Fitting a nanobody to a bacterial PC4 domain protein

A surface that mixes hydrophobic and charged side chains makes competing demands on a binder. Covering nonpolar groups is generally favorable, but a polar group stripped of its water needs a new partner in return. The target here, a transcriptional coactivator p15 (PC4) C-terminal domain-containing protein from Eubacteriales, spreads such a mixture over strands, helices and loops.

The target sequence is: MADFKNKAAKMGGQSFVVDIKCKQNHTWQGNVTWVEQKKTLPFRSALELLKLMDSAMEAMAPEEEKPEDWQ

The binder is a nanobody (VHH), which starts as: QVQLVESGGGSVQAGGSLRLSCAASGSTSSIKNMAWFRQAPGKGREGVAVIGDLTLYADAVKGRFTISQDNAKNTLYLQMNSLKPEDTAMYYCAATTSRNLFDALSDPGLYDYWGQGTQVTVSS

A model of the two together, with the target as the first chain:
Amino acid sequence: MADFKNKAAKMGGQSFVVDIKCKQNHTWQGNVTWVEQKKTLPFRSALELLKLMDSAMEAMAPEEEKPEDWQ
Amino acid sequence: QVQLVESGGGSVQAGGSLRLSCAASGSTSSIKNMAWFRQAPGKGREGVAVIGDLTLYADAVKGRFTISQDNAKNTLYLQMNSLKPEDTAMYYCAATTSRNLFDALSDPGLYDYWGQGTQVTVSS
């Protein structure tokens, strides 16, 4: 009964609320909230913001096991 | 399998400094985040600092503690300055293959590898 499409549906979009509090020297600073998990972290640059969001998307990925010592 | 060994704990007066080390060995290439946790008697383990794609700190230690890493030696460090009696705890090094930064500081269950701990005692 449970099938792979249910796992793919759980991989649907994730929502983030970005509160940009200041912008200095071409850096964004503020807080990002991962809506579905109700967790908030600060960021000090646009790159940090992207890394935080990417980390959440990776946490929601379907179970995928990488081999130890790929090389 | 990853082995973690902490060192550098000890006793110090309030206002003092300590530097903790954690040597990692074994199959460390898959580790994405490393962290320091601490546990005072009768309390759960709480996150102190994480290093990986980003560096994260608990609010209680921001500005006083610095996490760093020497990738050539697979060694994790925690520089603890301006120590307070409430920093007294057993400090643990931890490692995870997860890139999840949102849980990295708040969830000890994210971490599969743990050291045995090193005691830090801060007296008034």

Residues are numbered sequentially along each chain, without an antibody numbering scheme, and the nanobody's variable loops are called CDR1, CDR2 and CDR3. All structures are predicted, and every outcome comes from comparing computed interfaces rather than from measurement. Each variant is judged against the parent sequence, meaning the best design up to that point.

The first variant has lysine in place of Tyr113 in the binder's CDR3, and predicted affinity rises. The starting design has no reliable placement on the target, so the tyrosine's contacts are unknown. Lys113 lies against target Trp70 and forms a hydrogen bond to its backbone. This end of the target is rich in acidic residues, including Glu68 and Asp69, so a flexible, positively charged side chain plausibly suits it, although no salt bridge appears. Lys113 enters the parent sequence.

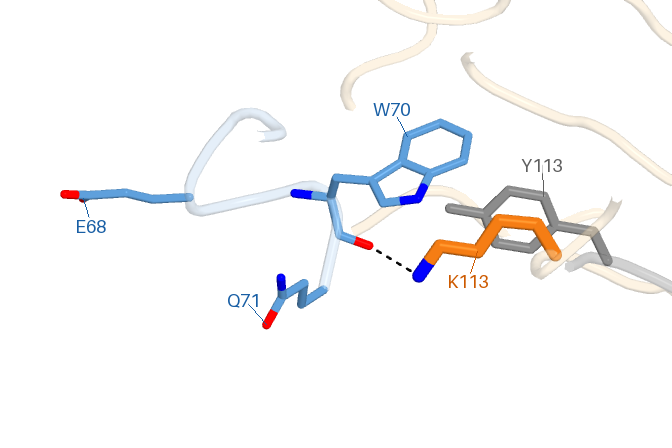
Lysine (new side chain, orange) in place of binder Tyr113 (old side chain, gray), with target Glu68, Trp70 and Gln71 in blue. These views use one predicted model apiece and draw its polar contacts as dashes; the text follows the consensus of the predictions, so the two can differ.

Lysine in place of Leu54 in CDR2, with tyrosine in place of Asp112 and serine in place of Lys113 in CDR3, is predicted to diminish binding greatly. In the parent sequence, Leu54 rests on target Glu48, Lys51 and Leu52, while Asp112 forms a salt bridge with target Lys66 and joins Lys113 in holding target Trp70. The variant cannot be placed with confidence. It disturbs two separate patches at once, so no single substitution can be blamed.

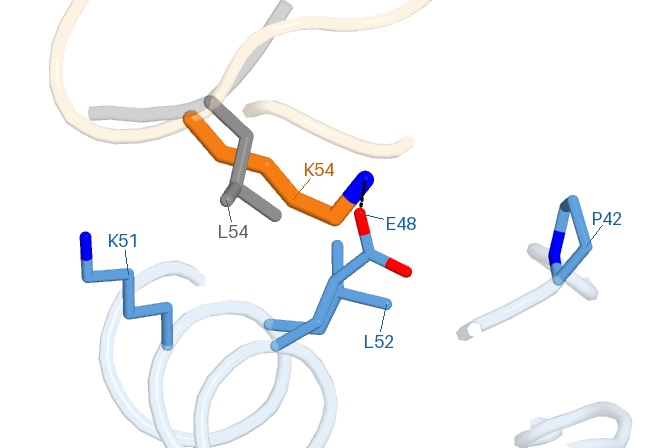
Lysine in place of binder Leu54, with target Pro42, Glu48, Lys51 and Leu52.

With tyrosine in place of Arg99 in CDR3, predicted binding is essentially unchanged. The arginine lies along target Glu58 and pairs with its charge. Tyrosine keeps the packing without the salt bridge, and elsewhere binder Ser27 loses its packing against target Asp69. The ion pair seems to add little, as is common where water competes for both charges. Arg99 stays.

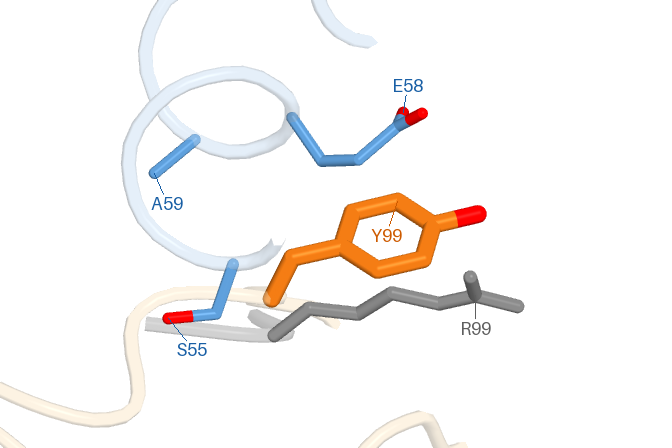
Tyrosine in place of binder Arg99, with target Ser55, Glu58 and Ala59.

Glutamine in place of Thr96, near the start of CDR3, gives a far poorer predicted binder. The threonine only grazes target Trp70, yet the variant has no dependable binding geometry. So slight a contact does not explain the loss. Perhaps the short, branched threonine supports the shape of the loop in a way that glutamine cannot.

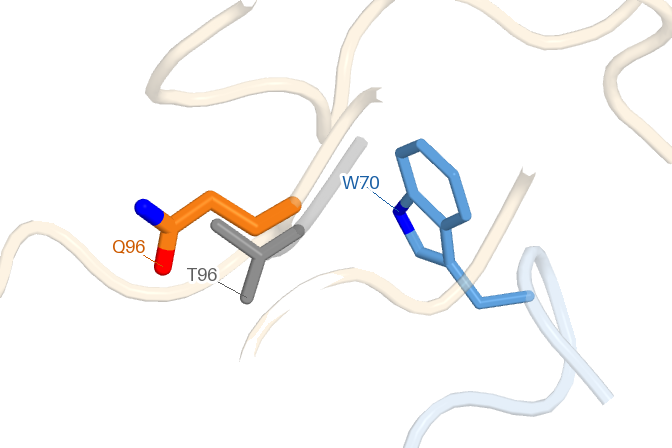
Glutamine in place of binder Thr96, with target Trp70.

Lysine in place of Phe102 in CDR3 is predicted to destabilize the complex severely. The phenyl ring occupies a pocket between the target's strands and helix, lined by Phe16, Val32, Trp34, Lys39, Leu41, Leu52 and Ala56. With lysine, no convincing complex emerges. The likely reason is that a broad nonpolar surface gives way to a charge, which would have to shed water in a largely hydrophobic site beside another lysine.

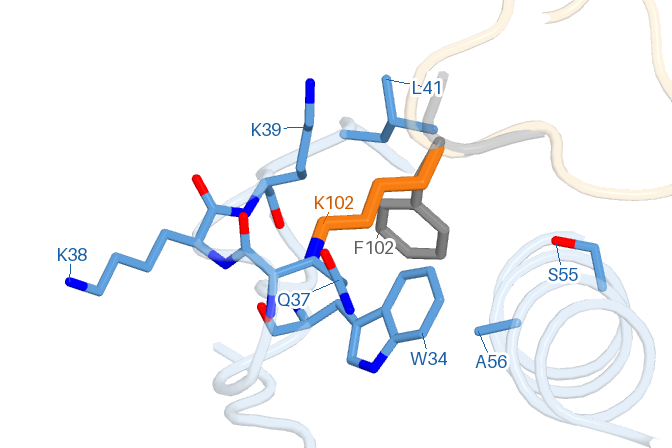
Lysine in place of binder Phe102, laid onto the parent's pose, with target Trp34, Gln37, Lys38, Lys39, Leu41, Ser55 and Ala56.

Arginine in place of Lys113 leaves predicted affinity about level. Like lysine, it rests against target Trp70 and forms a hydrogen bond to that residue's backbone. The two long, cationic side chains appear interchangeable here, and the parent sequence keeps lysine.

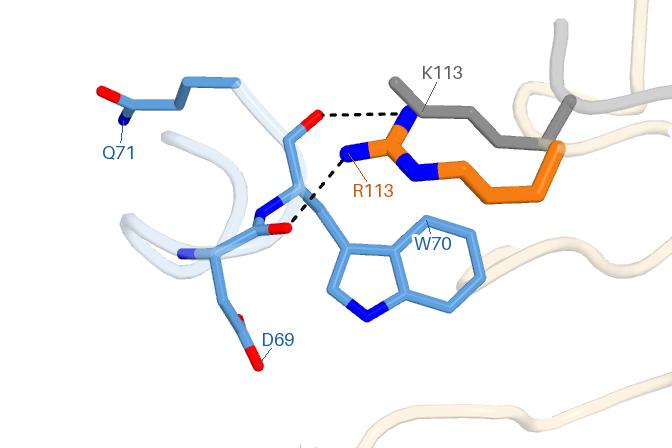
Arginine in place of binder Lys113, with target Asp69, Trp70 and Gln71.

Asparagine in place of Asp103 in CDR3 makes little difference to predicted binding. The aspartate forms a salt bridge with target Lys39, whereas the neutral amide hardly reaches it. A backbone hydrogen bond between binder Gln1 and target Asp69 also disappears. The negative charge seems dispensable, but the substitution brings no gain and is not adopted.

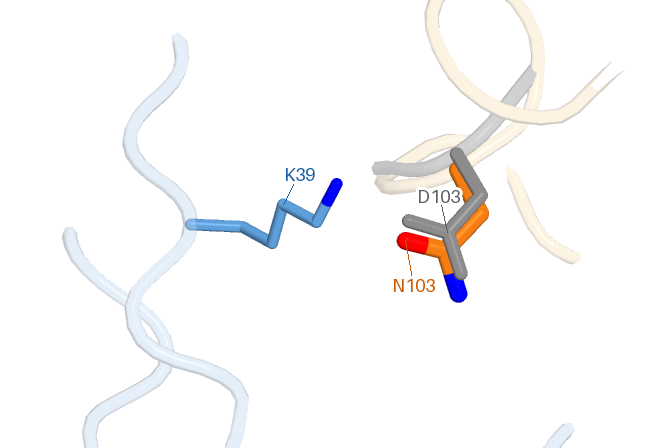
Asparagine in place of binder Asp103, with target Lys39.

A variant with asparagine in place of Ser27 in CDR1 is a comparable predicted binder. Both small polar residues sit against target Asp69 and form a hydrogen bond to it, which probably accounts for the tie. Binder Lys113 gains a hydrogen bond to the backbone of target Gln71, without evident benefit. Ser27 is retained.

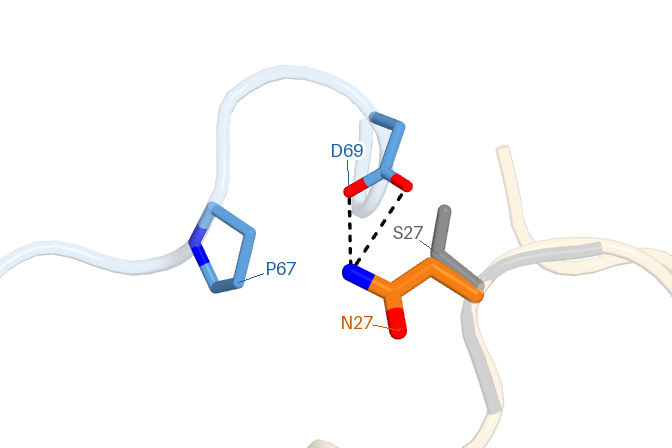
Asparagine in place of binder Ser27, with target Pro67 and Asp69.

With serine in place of Asn100 in CDR3, predicted affinity holds roughly steady. Asparagine leans on Ala59 in the target's helix, while the shorter serine just brushes target Ser55. Binder Phe102 also loses touch with target Val32. These contacts appear to be minor, and the parent sequence stands.

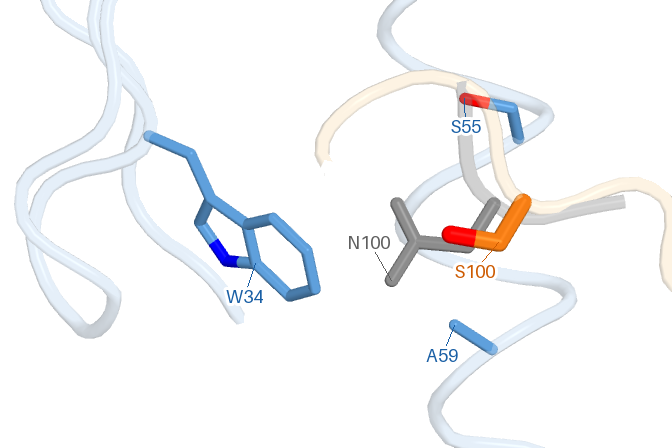
Serine in place of binder Asn100, with target Trp34, Ser55 and Ala59.

The next variant combines isoleucine in place of Asp53 in CDR2, proline in place of Thr96 and glycine in place of Arg99, and predicted binding is reduced. Beforehand, Asp53 and Thr96 make only glancing contact with target Lys51 and Trp70, respectively, and Arg99 pairs with target Glu58. Afterward the binder's position is uncertain. Proline restricts a backbone and glycine loosens it, so CDR3 may change shape, but the three effects cannot be separated.

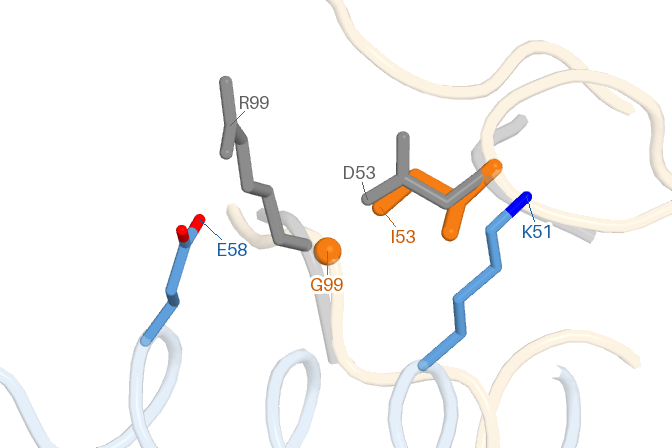
Glycine in place of binder Arg99 and isoleucine in place of binder Asp53, with target Lys51 and Glu58.

When glutamine stands in place of Lys113, predicted affinity falls. The lysine's packing and hydrogen bond at target Trp70 give way to a complex that cannot be modelled reliably. Glutamine can donate hydrogen bonds, so that ability alone seems insufficient. Since lysine and arginine both serve, while neutral glutamine and tyrosine fare worse, the position probably calls for a positive charge near the target's acidic tail.

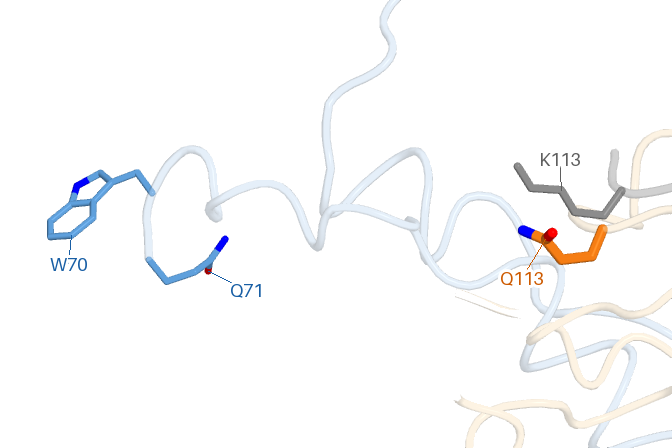
Glutamine in place of binder Lys113, with target Trp70 and Gln71.

Asparagine in place of Arg99 leaves predicted binding much as it was. The amide stays against target Glu58, exchanging the salt bridge for a hydrogen bond, and binder Asp103 gains packing against target Lys39. Arginine, tyrosine and asparagine thus perform alike, which suggests a permissive position. The arginine remains.

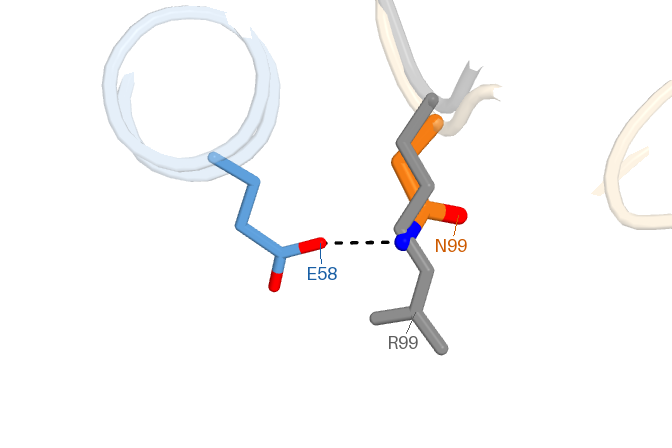
Asparagine in place of binder Arg99, with target Glu58.

Phenylalanine in place of Thr96, isoleucine in place of Phe102 and valine in place of Lys113 are together predicted to destabilize the complex strongly. The variant gives up the ring in the hydrophobic pocket and alters two residues that meet target Trp70, and it finds no trustworthy placement. Each of these positions has proved sensitive when changed alone, so any or all could contribute.

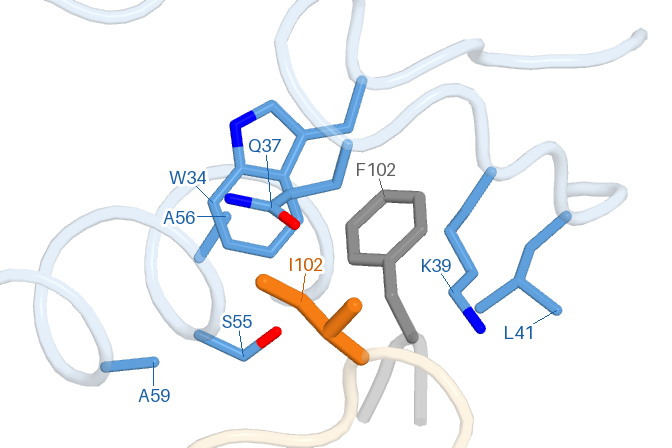
Isoleucine in place of binder Phe102, laid onto the parent's pose, with target Trp34, Gln37, Lys39, Leu41, Ser55, Ala56 and Ala59.

With valine in place of Asn100, leucine in place of Phe102 and leucine in place of Asp112, predicted affinity falls steeply. The original residues engage, in that order, the target's Ala59, its pocket, and its Lys66 and Trp70. The new complex is too uncertain for contacts to be assigned. Leucine may fill the pocket less well than a ring, and at position 112 it cannot supply the aspartate's polar bonds, but neither effect is isolated.

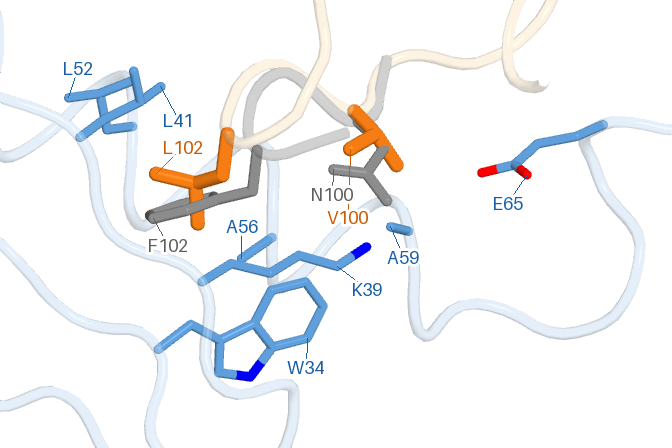
Leucine in place of binder Phe102 and valine in place of binder Asn100, with target Trp34, Lys39, Leu41, Leu52, Ala56, Ala59 and Glu65.

Tryptophan in place of Phe102 is predicted to boost binding greatly. The indole keeps the phenyl ring's contacts with target Val32, Trp34, Lys39, Leu41, Leu52 and Ala56, losing Phe16 but reaching Thr40 and Ser55. It also forms a hydrogen bond to the backbone of target Leu52. Elsewhere, the backbone of binder Arg99 gains a hydrogen bond to target Ser55, and binder Leu54 no longer rests on target Lys51. Tryptophan probably suits the pocket because it offers both a larger nonpolar face and a ring NH, a donor that phenylalanine lacks. Trp102 joins Lys113 in the parent sequence.

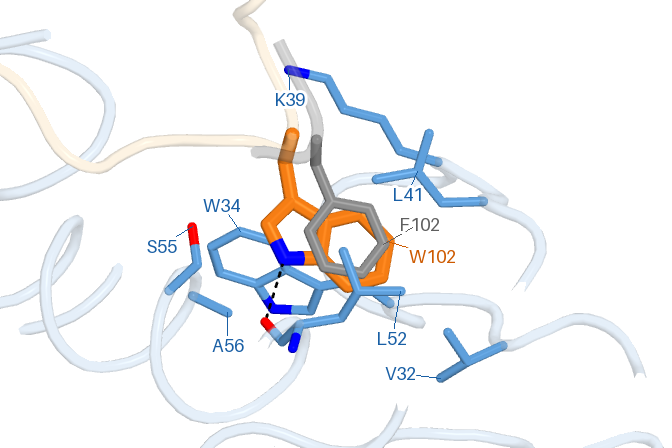
Tryptophan in place of binder Phe102, with target Val32, Trp34, Lys39, Leu41, Leu52, Ser55 and Ala56.

Tyrosine in place of Ala95, at the base of CDR3, yields a poorer predicted binder. Alanine lightly touches target Trp70, whereas the much larger tyrosine makes no consistent target contact. Binder Leu54 regains target Lys51, but binder Gln1 and Ser27 lose their hydrogen bonds to target Asp69, and binder Val2 parts from target Trp70. The added bulk may displace the residues that hold the target's tail. Ala95 is kept.

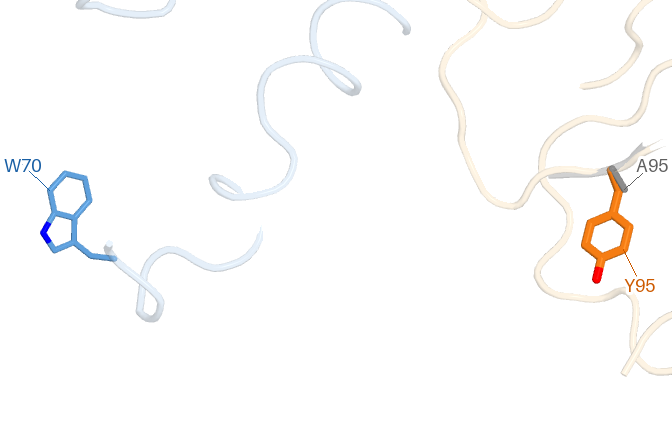
Tyrosine in place of binder Ala95, with target Trp70.

With leucine in place of Asn33 in CDR1, tyrosine in place of Leu101 in CDR3 and asparagine in place of Asp103, predicted binding is improved. Position 33 has no persistent target contact before or after. Tyr101 keeps the leucine's packing against target Leu52 and its main-chain hydrogen bond to target Ser55, though not the packing against that serine. Asn103 replaces the salt bridge to target Lys39 with a hydrogen bond. In CDR2, Leu56 now meets target Pro42, and Asp53 trades a backbone hydrogen bond to target Lys51 for packing. Asn103 alone made no clear difference in an earlier parent sequence, and these modest shifts do not reveal the source of the gain. All three substitutions are carried forward.

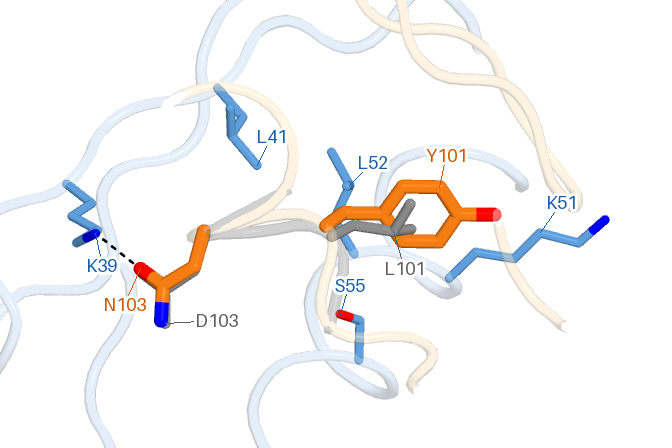
Tyrosine in place of binder Leu101 and asparagine in place of binder Asp103, with target Lys39, Leu41, Lys51, Leu52 and Ser55.

Alanine in place of Thr55 in CDR2, lysine in place of Tyr101 and arginine in place of Lys113 are jointly predicted to diminish binding. Thr55 forms hydrogen bonds to target Arg44 through both backbone and side chain, while alanine scarcely meets it. Lys101 keeps the contacts of the tyrosine and adds packing against target Ser55. Arg113 still holds target Trp70 and adds a hydrogen bond to the backbone of target Asp69, and binder Asp53 and Leu54 recover their earlier contacts with target Lys51. The lost bonds to Arg44 are a plausible cost, as is a new positive charge near target Lys51, but the variant does not distinguish them. It is set aside.

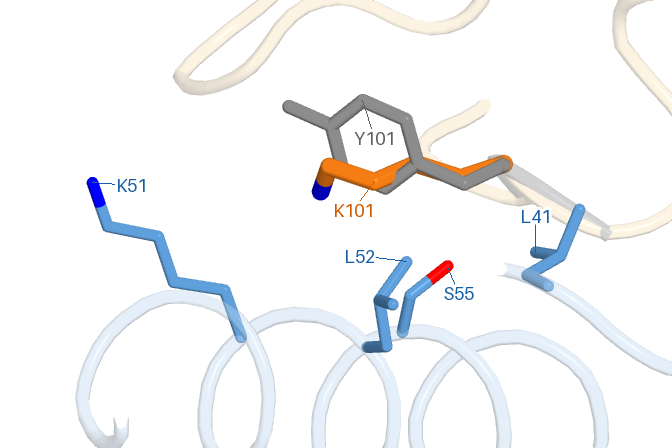
Lysine in place of binder Tyr101, with target Leu41, Lys51, Leu52 and Ser55.

The best design overall differs from the start by Leu33, Tyr101, Trp102, Asn103 and Lys113. It is a far better predicted binder than the starting nanobody, and its interface is modelled with confidence.

Its sequence is: QVQLVESGGGSVQAGGSLRLSCAASGSTSSIKLMAWFRQAPGKGREGVAVIGDLTLYADAVKGRFTISQDNAKNTLYLQMNSLKPEDTAMYYCAATTSRNYWNALSDPGLYDKWGQGTQVTVSS

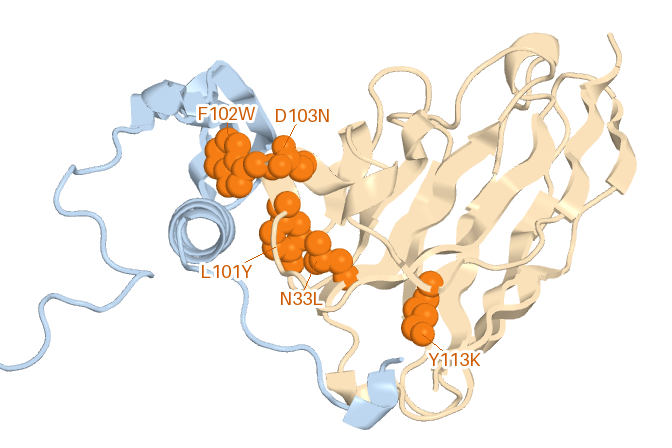
The whole final complex, with the target in pale blue, the binder in pale orange and the side chains that differ from the start as orange spheres.

The predictions favor a binder that holds this target in two main places. The pocket between the strands and the helix takes a large aromatic side chain at binder position 102, with tryptophan the best of those tried. The tail around target Trp70 favors lysine or arginine at binder position 113, accompanied in the model by Asp112 facing target Lys66 and a small hydrogen-bonding residue at position 27 facing target Asp69. In CDR2, the best design keeps nonpolar Leu54 against the helix and Thr55 bonded to target Arg44, although these two, like Asp112, were changed only in combination. Leu33, Tyr101 and Asn103 are favored as a set.

Binder positions 99, 100 and 103 tolerate the single substitutions tried, and the salt bridges at 99 and 103 appear optional. The predictions disfavor a positive charge in the pocket, a neutral residue at 113, and bulkier side chains at 95 and 96, where small residues seem to matter despite making little contact with the target.